# Designing a nanobody against the S1 domain of exoribonuclease 2

The target is the S1 motif domain of *Vibrio vulnificus* exoribonuclease 2: QTLFTGEIFDINRAGMRIRLLENGAAAFIPGSLIIDNKERIECNGDLGTVSIDKEVVYKLGDVLEVVLADVNQENRSLVAKPT

Starting nanobody, numbered sequentially along the chain: DVQLVESGGGLVQAGGSLRVSCAASGRTLSRYAMGWFRQAPGKEREFVAAIGRSGDVTYYADSVKGRFTISRDSAKNTVYLQMNSLKPEDTAVYYCAAIRRLFASNIRNPDYFRYWGQGTQVTVSS

In silico complex, binder last:
């Protein structure tokens, strides 16, 4: 698994969008790949925050390590998950 | 909801070793990454070390790399900081803290850590 470094530039109800610092590509981190079993997530685009069990975990501008979870040429999209 | 209590501080001579511990009550620490911070008189609280939820990933301030080791024991709900080759500059109150997710831009920033212990004094004499 190749590690990348992502900066969060957008948060919506479905998750977070990051810019990979190594190559400039955008990737999406769905909320389901952020939480463990039985955790509850809230992605708030108005506040620019992601909370787990009512605790803020990520904010716009945060920089985190990720791995690519799905790289599919047919989808033309990058999906990443925090490490 | 998580209460953190540090212990194991004390007076030690330069070159010596000391292990401080951080025990939690209320909730298990299994969903939290843990960090150690320290504060010397007249200085800002500074990052020392952090460990991920599983224990597989650790981070250290440059000033302590090679001398300090952070570890955790999930069965005891406890985090440790083994401090070797201590220097007078390590004299400080050591605080443990918990954070839900640990990553590059939050690891050194105490404002991201939600739960804090009361601190334990470590004094290194020359």

All structures and effects on binding here are computed, and none has been tested experimentally.

## 1. Arg100Ile/Tyr115Arg

As a result of Arg100Ile/Tyr115Arg in the binder's CDR3, predicted affinity falls far below that of the template, meaning the best design so far, here the starting nanobody. Arg100 forms salt bridges with target Glu39, Asp53 and Glu55, while Tyr115 only grazes Glu55. The candidate cannot be placed reliably on the target. Isoleucine offers those carboxylates no countercharge, a likely cause, though either replacement could contribute.

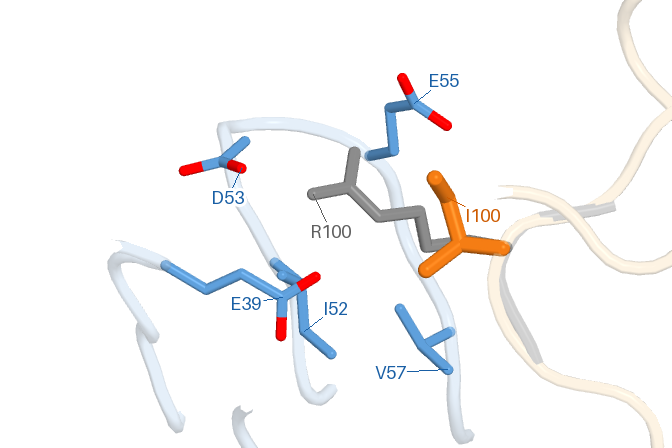
Arg100Ile overlaid on the template's pose, with the old side chain gray, the new one orange and target residues, including Glu39, Asp53 and Glu55, blue. Dashes in these pictures mark polar contacts in a single prediction; some don't hold up in repeat predictions, and the text doesn't count them.

## 2. Arg100Tyr/Arg101Lys

The complex with the Arg100Tyr/Arg101Lys candidate is predicted to be far weaker than the template's. Binder Arg101 pairs with target Glu39, hydrogen-bonds to the Ile34 backbone and lies against Ile52, Val57 and Tyr58. With both arginines replaced, no convincing binding mode emerges. Tyrosine removes the charge at 100, and lysine, although still positive, may not reproduce the hydrogen-bond geometry of the guanidinium group at 101.

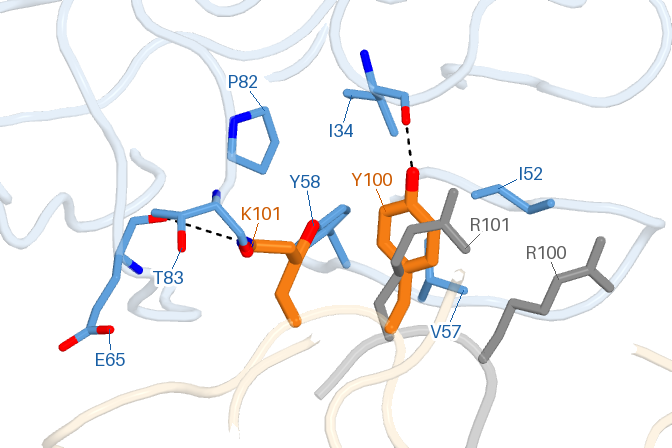
Arg100Tyr/Arg101Lys, with target residues including Ile34, Ile52, Val57 and Tyr58.

## 3. Arg100Lys/Tyr115Glu

The modeled interface after Arg100Lys/Tyr115Glu is plausibly much less stable. Lysine keeps the charge that Arg100 presents to the acidic patch, but glutamate at 115 would put a negative charge near target Glu55. Repulsion is a reasonable guess, although the candidate's orientation is too uncertain to show new contacts.

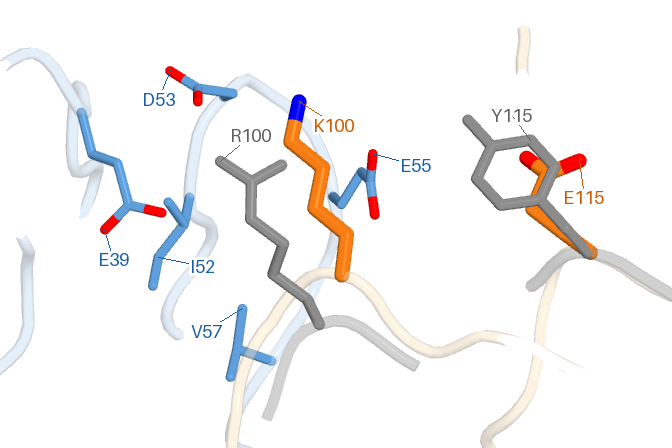
Arg100Lys/Tyr115Glu overlaid on the template's pose, with target Glu39, Asp53 and Glu55.

## 4. Arg101Glu/Tyr112Arg

Where Arg101Glu/Tyr112Arg is made, the binder's computed affinity drops steeply. In the template, CDR3 Tyr112 rests against target Lys59 and hydrogen-bonds to Asp62. The candidate has no dependable pose to compare. Suspicion falls on the charge reversal at 101, which would turn a salt bridge with target Glu39 into a repulsion.

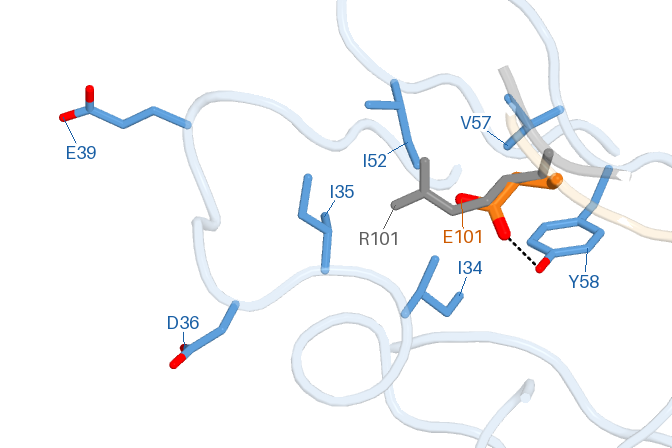
Arg101Glu, with target residues including Ile34, Glu39 and Tyr58.

## 5. Phe103Thr/Ala104Ile

When Phe103Thr/Ala104Ile is introduced into the template's CDR3, predicted binding improves. Thr103 keeps the phenylalanine's packing against target Tyr58 and Leu64 but gives up Asp62. Whereas Ala104 hardly reaches target Val63, Ile104 packs against Val63 and Glu65 and makes a main-chain hydrogen bond with Val63.

Binder Tyr59, in CDR2, also gains a hydrogen bond to Glu65, while binder Arg31 and Tyr32 lose their respective bonds to target Glu39 and Glu55. A closer fit along the target strand probably outweighs those losses, though neither replacement can take the credit alone. This candidate becomes the template.

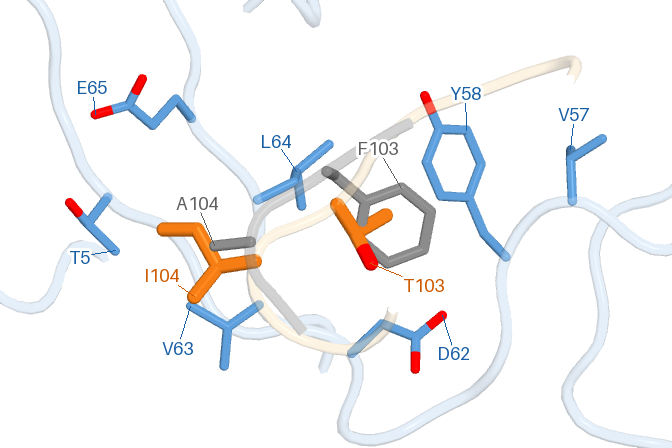
Phe103Thr/Ala104Ile, with target Tyr58 and the stretch from Asp62 to Glu65.

## 6. Tyr59Asn/Ile104Phe

The predicted verdict on Tyr59Asn/Ile104Phe is weaker binding. The shorter Asn59 loses the tyrosine's hydrogen bond and packing with target Glu65. Phe104 keeps the main-chain bond to target Val63 and spreads onto Thr5 and Leu64, but neighboring binder Ser105 loses its own main-chain pairing with Val63. The ring may gain surface at the expense of backbone alignment.

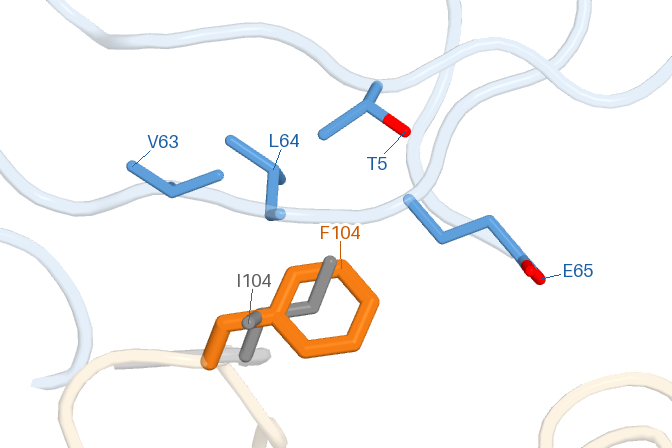
Ile104Phe, with target Thr5, Val63, Leu64 and Glu65.

## 7. Ser105Ile/Arg114Glu

As a result of Ser105Ile/Arg114Glu, expected affinity decreases sharply. In the template's CDR3, Ser105 sits against target Asp62 and hydrogen-bonds to the Val63 backbone, while Arg114 forms a salt bridge with Glu55. The candidate finds no well-defined position. Isoleucine lacks the hydroxyl and could crowd the strand, and glutamate could repel Glu55, so either might be responsible.

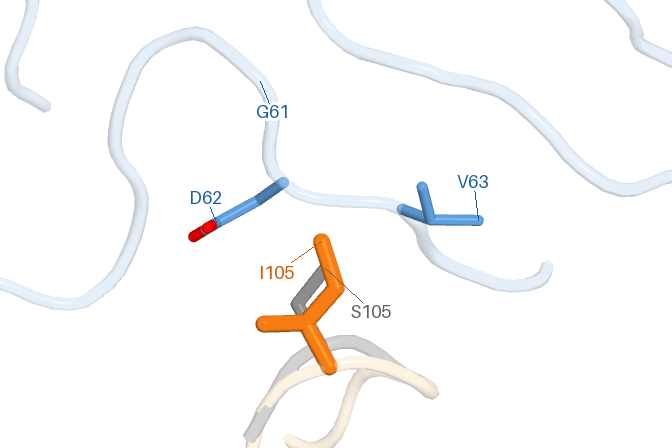
Ser105Ile overlaid on the template's pose, with target Gly61, Asp62 and Val63.

## 8. Tyr112Arg/Arg114Ser

The Tyr112Arg/Arg114Ser candidate is predicted to form a tighter complex than the template. Position 112 trades a hydrogen bond with target Lys59 for a salt bridge with Asp62, and lies against Lys59 despite their like charges. Ser114 gives up the salt bridge to target Glu55, but CDR1 steps in, with Arg27 pairing with Glu55 and Tyr32 hydrogen-bonding to it. Binder Arg31 regains its bridge to Glu39, while binder Tyr59 leaves Glu65.

The positive charge seems better distributed this way, and the result supports blaming Arg101Glu in candidate 4. Both replacements are carried into the new template.

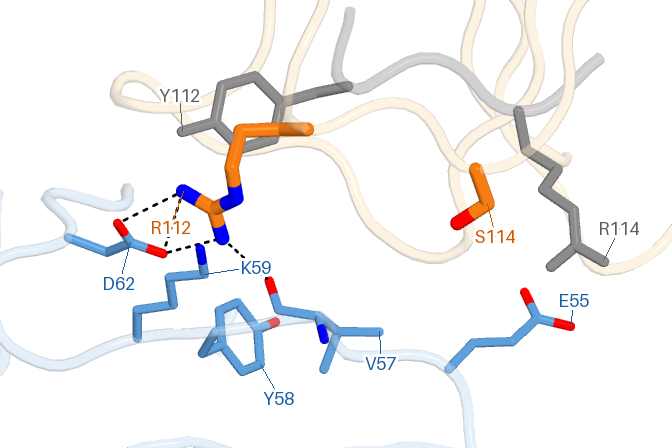
Tyr112Arg/Arg114Ser, with target residues including Glu55, Lys59 and Asp62.

## 9. Tyr32Phe/Arg101Tyr

After Tyr32Phe/Arg101Tyr, the computed interface is plausibly far less stable. Lacking the hydroxyl, Phe32 loses its hold on target Glu55. Tyr101 still hydrogen-bonds to the target's Ile34 backbone and packs against Ile52 and Tyr58, but cannot form the salt bridge with Glu39. Binder Arg27 and Arg31 lose contacts too, suggesting a general loosening of CDR1.

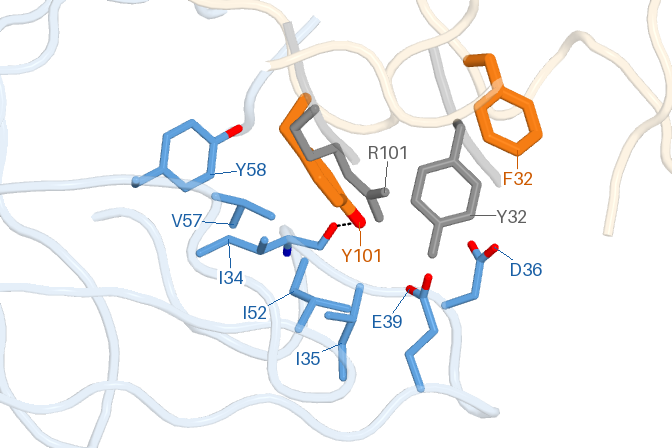
Tyr32Phe/Arg101Tyr, with target residues including Ile34, Glu39, Ile52 and Tyr58.

## 10. Ile104Phe/Arg112Gln

Where Ile104Phe/Arg112Gln is made, predicted affinity slips. Phe104 retains target Val63 and Glu65 but not Leu64. Neutral Gln112 loses the Asp62 salt bridge and finds no lasting partner, and binder Arg27 and Tyr32 release Glu55. Any relief from repulsion by target Lys59, even with some new packing elsewhere, appears too small to compensate.

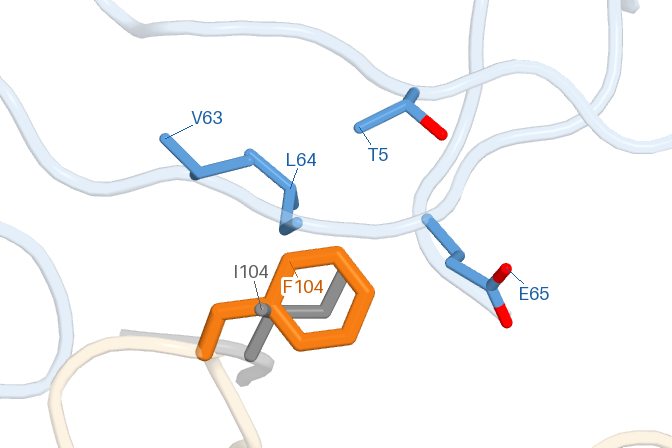
Ile104Phe, shown with target Thr5 and Val63 through Glu65.

## 11. Asn106Asp/Tyr115Asp

When Asn106Asp/Tyr115Asp is introduced into the template, modeled binding declines severely. Binder Asn106 only brushes target Val57, but Tyr115 by now packs against Glu55 and hydrogen-bonds to it. No trustworthy placement is found for the candidate. Losing the ring and adding carboxylates opposite an acidic surface could both hurt, echoing candidate 3.

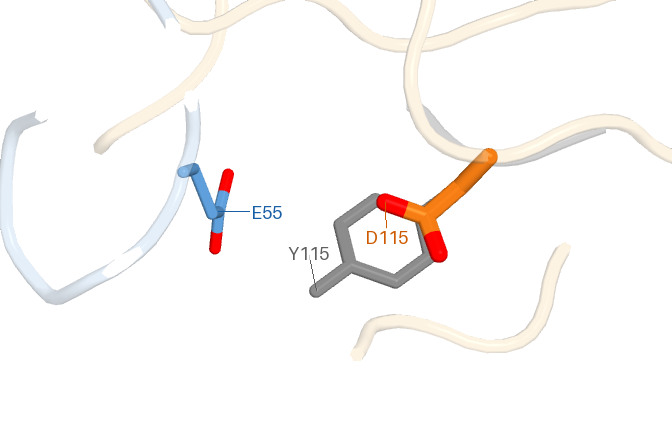
Tyr115Asp overlaid on the template's pose, with target Glu55.

## 12. Arg27Tyr/Arg101Phe

For Arg27Tyr/Arg101Phe, the computed verdict is much worse binding. Tyr27 offers no stable substitute for the salt bridge to target Glu55. Phe101 packs against target Ile34, Ile52, Val57, Tyr58 and Pro82, but has neither the backbone hydrogen bond nor the bridge to Glu39. Binder Arg31 and Tyr32 also lose hydrogen bonds. Hydrophobic contact apparently cannot make up for these polar interactions.

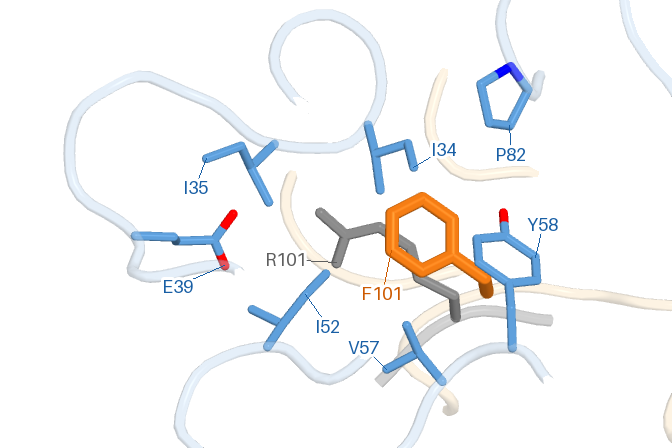
Arg101Phe, with target residues including Ile34, Glu39, Tyr58 and Pro82.

## 13. Arg101Ser/Ser114Arg

As a result of Arg101Ser/Ser114Arg, predicted affinity decreases greatly. Ser101 touches target Val57 and Tyr58 and hydrogen-bonds to the Val57 backbone, but no longer reaches Ile34, Glu39 or Ile52. Arg114 recovers its salt bridge with target Glu55, while binder Arg27 and Tyr32 lose their bonds to that residue. The nanobody shifts on the target, as one might expect if Arg101 anchors it.

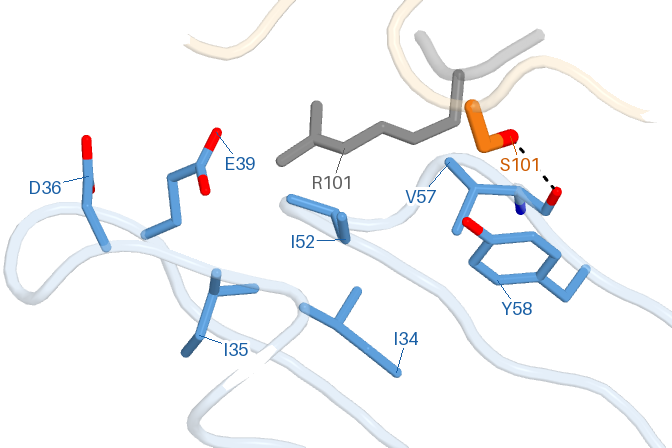
Arg101Ser, with target residues including Ile34, Glu39, Val57 and Tyr58.

## 14. Tyr32Asn/Arg100Asn

The complex with the Tyr32Asn/Arg100Asn candidate is expected to be much looser than the template's. Both original side chains engage target Glu55, and Arg100 also bridges to Glu39 and Asp53 and lies against Ile52 and Val57. The new contacts are uncertain, but short, neutral asparagines probably lack the reach and charge this patch calls for.

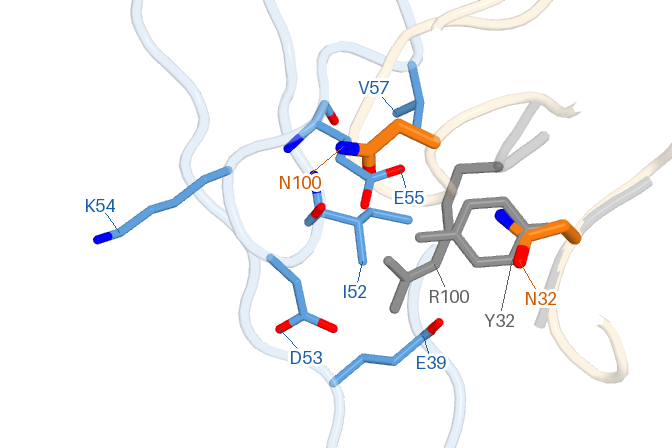
Tyr32Asn/Arg100Asn overlaid on the template's pose, with target Glu39, Asp53 and Glu55.

## 15. Arg100Lys/Ile104Val

The modeled interface after Arg100Lys/Ile104Val is plausibly about as stable as before. Lys100 keeps the salt bridges to target Glu39 and Asp53, though it only packs against Glu55. Val104 loses target Leu64 and Glu65 but preserves the packing and main-chain bond with Val63. A long cation therefore seems sufficient at 100 in this setting, which points toward Tyr115Glu as the trouble in candidate 3. The template stays unchanged.

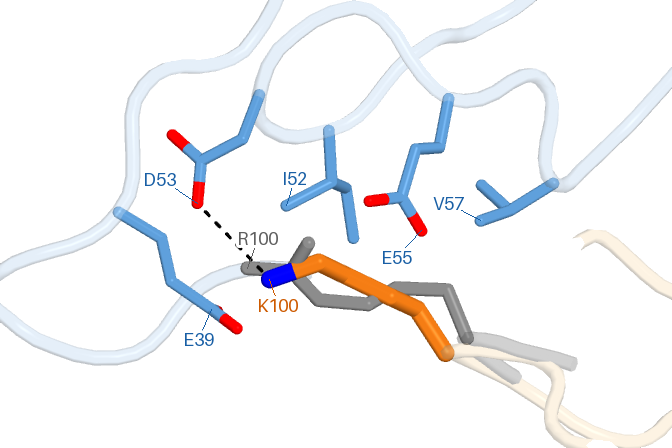
Arg100Lys, with target Glu39, Ile52, Asp53, Glu55 and Val57.

## 16. Ile104Leu/Ser114His

Where Ile104Leu/Ser114His is made, the binder's predicted affinity climbs. Leu104 keeps the main-chain bond to target Val63 and packs against Val63 and Glu65, though no longer Leu64. His114 rests against target Glu55, which serine scarcely reaches, without displacing binder Tyr32. That packing may help, but these modest contact changes do not establish which replacement matters. Both are kept.

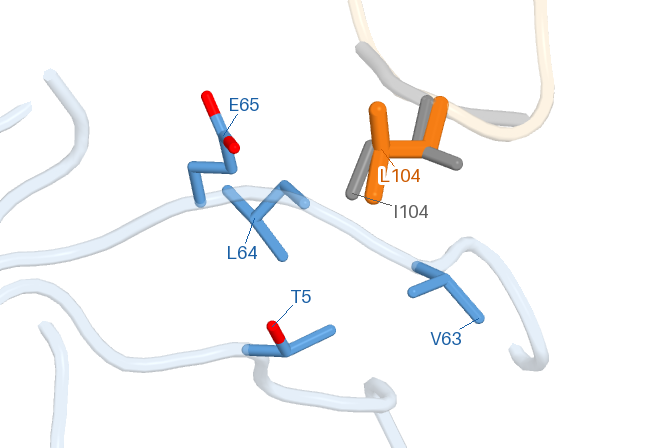
Ile104Leu, with target Thr5, Val63, Leu64 and Glu65.

## The final design and what the target wants

Candidate 16 is the best overall, and is predicted to bind far better than the starting nanobody, from which it differs by Phe103Thr/Ala104Leu/Tyr112Arg/Arg114His.

Final sequence: DVQLVESGGGLVQAGGSLRVSCAASGRTLSRYAMGWFRQAPGKEREFVAAIGRSGDVTYYADSVKGRFTISRDSAKNTVYLQMNSLKPEDTAVYYCAAIRRLTLSNIRNPDRFHYWGQGTQVTVSS

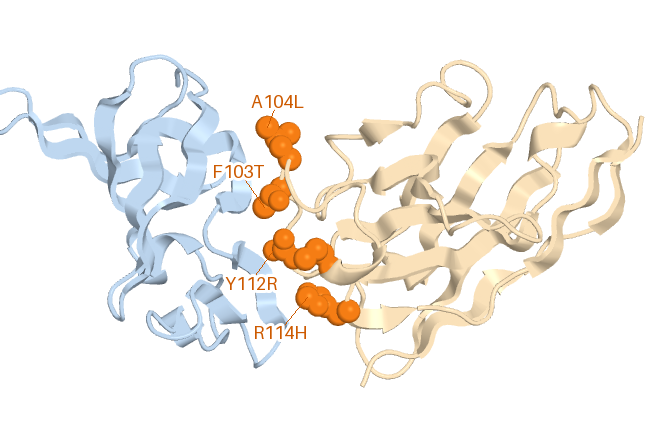
The final complex, with the target pale blue, the binder pale orange and side chains that differ from the start as orange spheres.

The predictions favor a positively charged CDR3 facing the target's acidic surface. Because replacements come in pairs, the preferences at single positions are inferences. Binder position 101 appears to need arginine, which combines a salt bridge to target Glu39, a hydrogen bond to the Ile34 backbone and hydrophobic packing. Position 100 needs a long cation for Glu39 and Asp53, with lysine tolerated in one setting. Around these anchors, binder Arg31 and Arg53 pair with target Glu39 and Asp36 respectively, while binder Tyr32, His114 and Tyr115 gather around Glu55.

Along the target strand from Asp62 to Glu65, the models favor main-chain pairing of binder residues 104 and 105 with Val63. The preferred arrangement has threonine at 103, a medium-sized aliphatic residue at 104, serine at 105 and arginine at 112 reaching target Asp62.

The predictions argue against replacing Arg101, neutralizing position 100 or, more tentatively, putting phenylalanine at 104. They also disfavor new acidic residues in CDR3, since every candidate that adds one is predicted to bind far worse.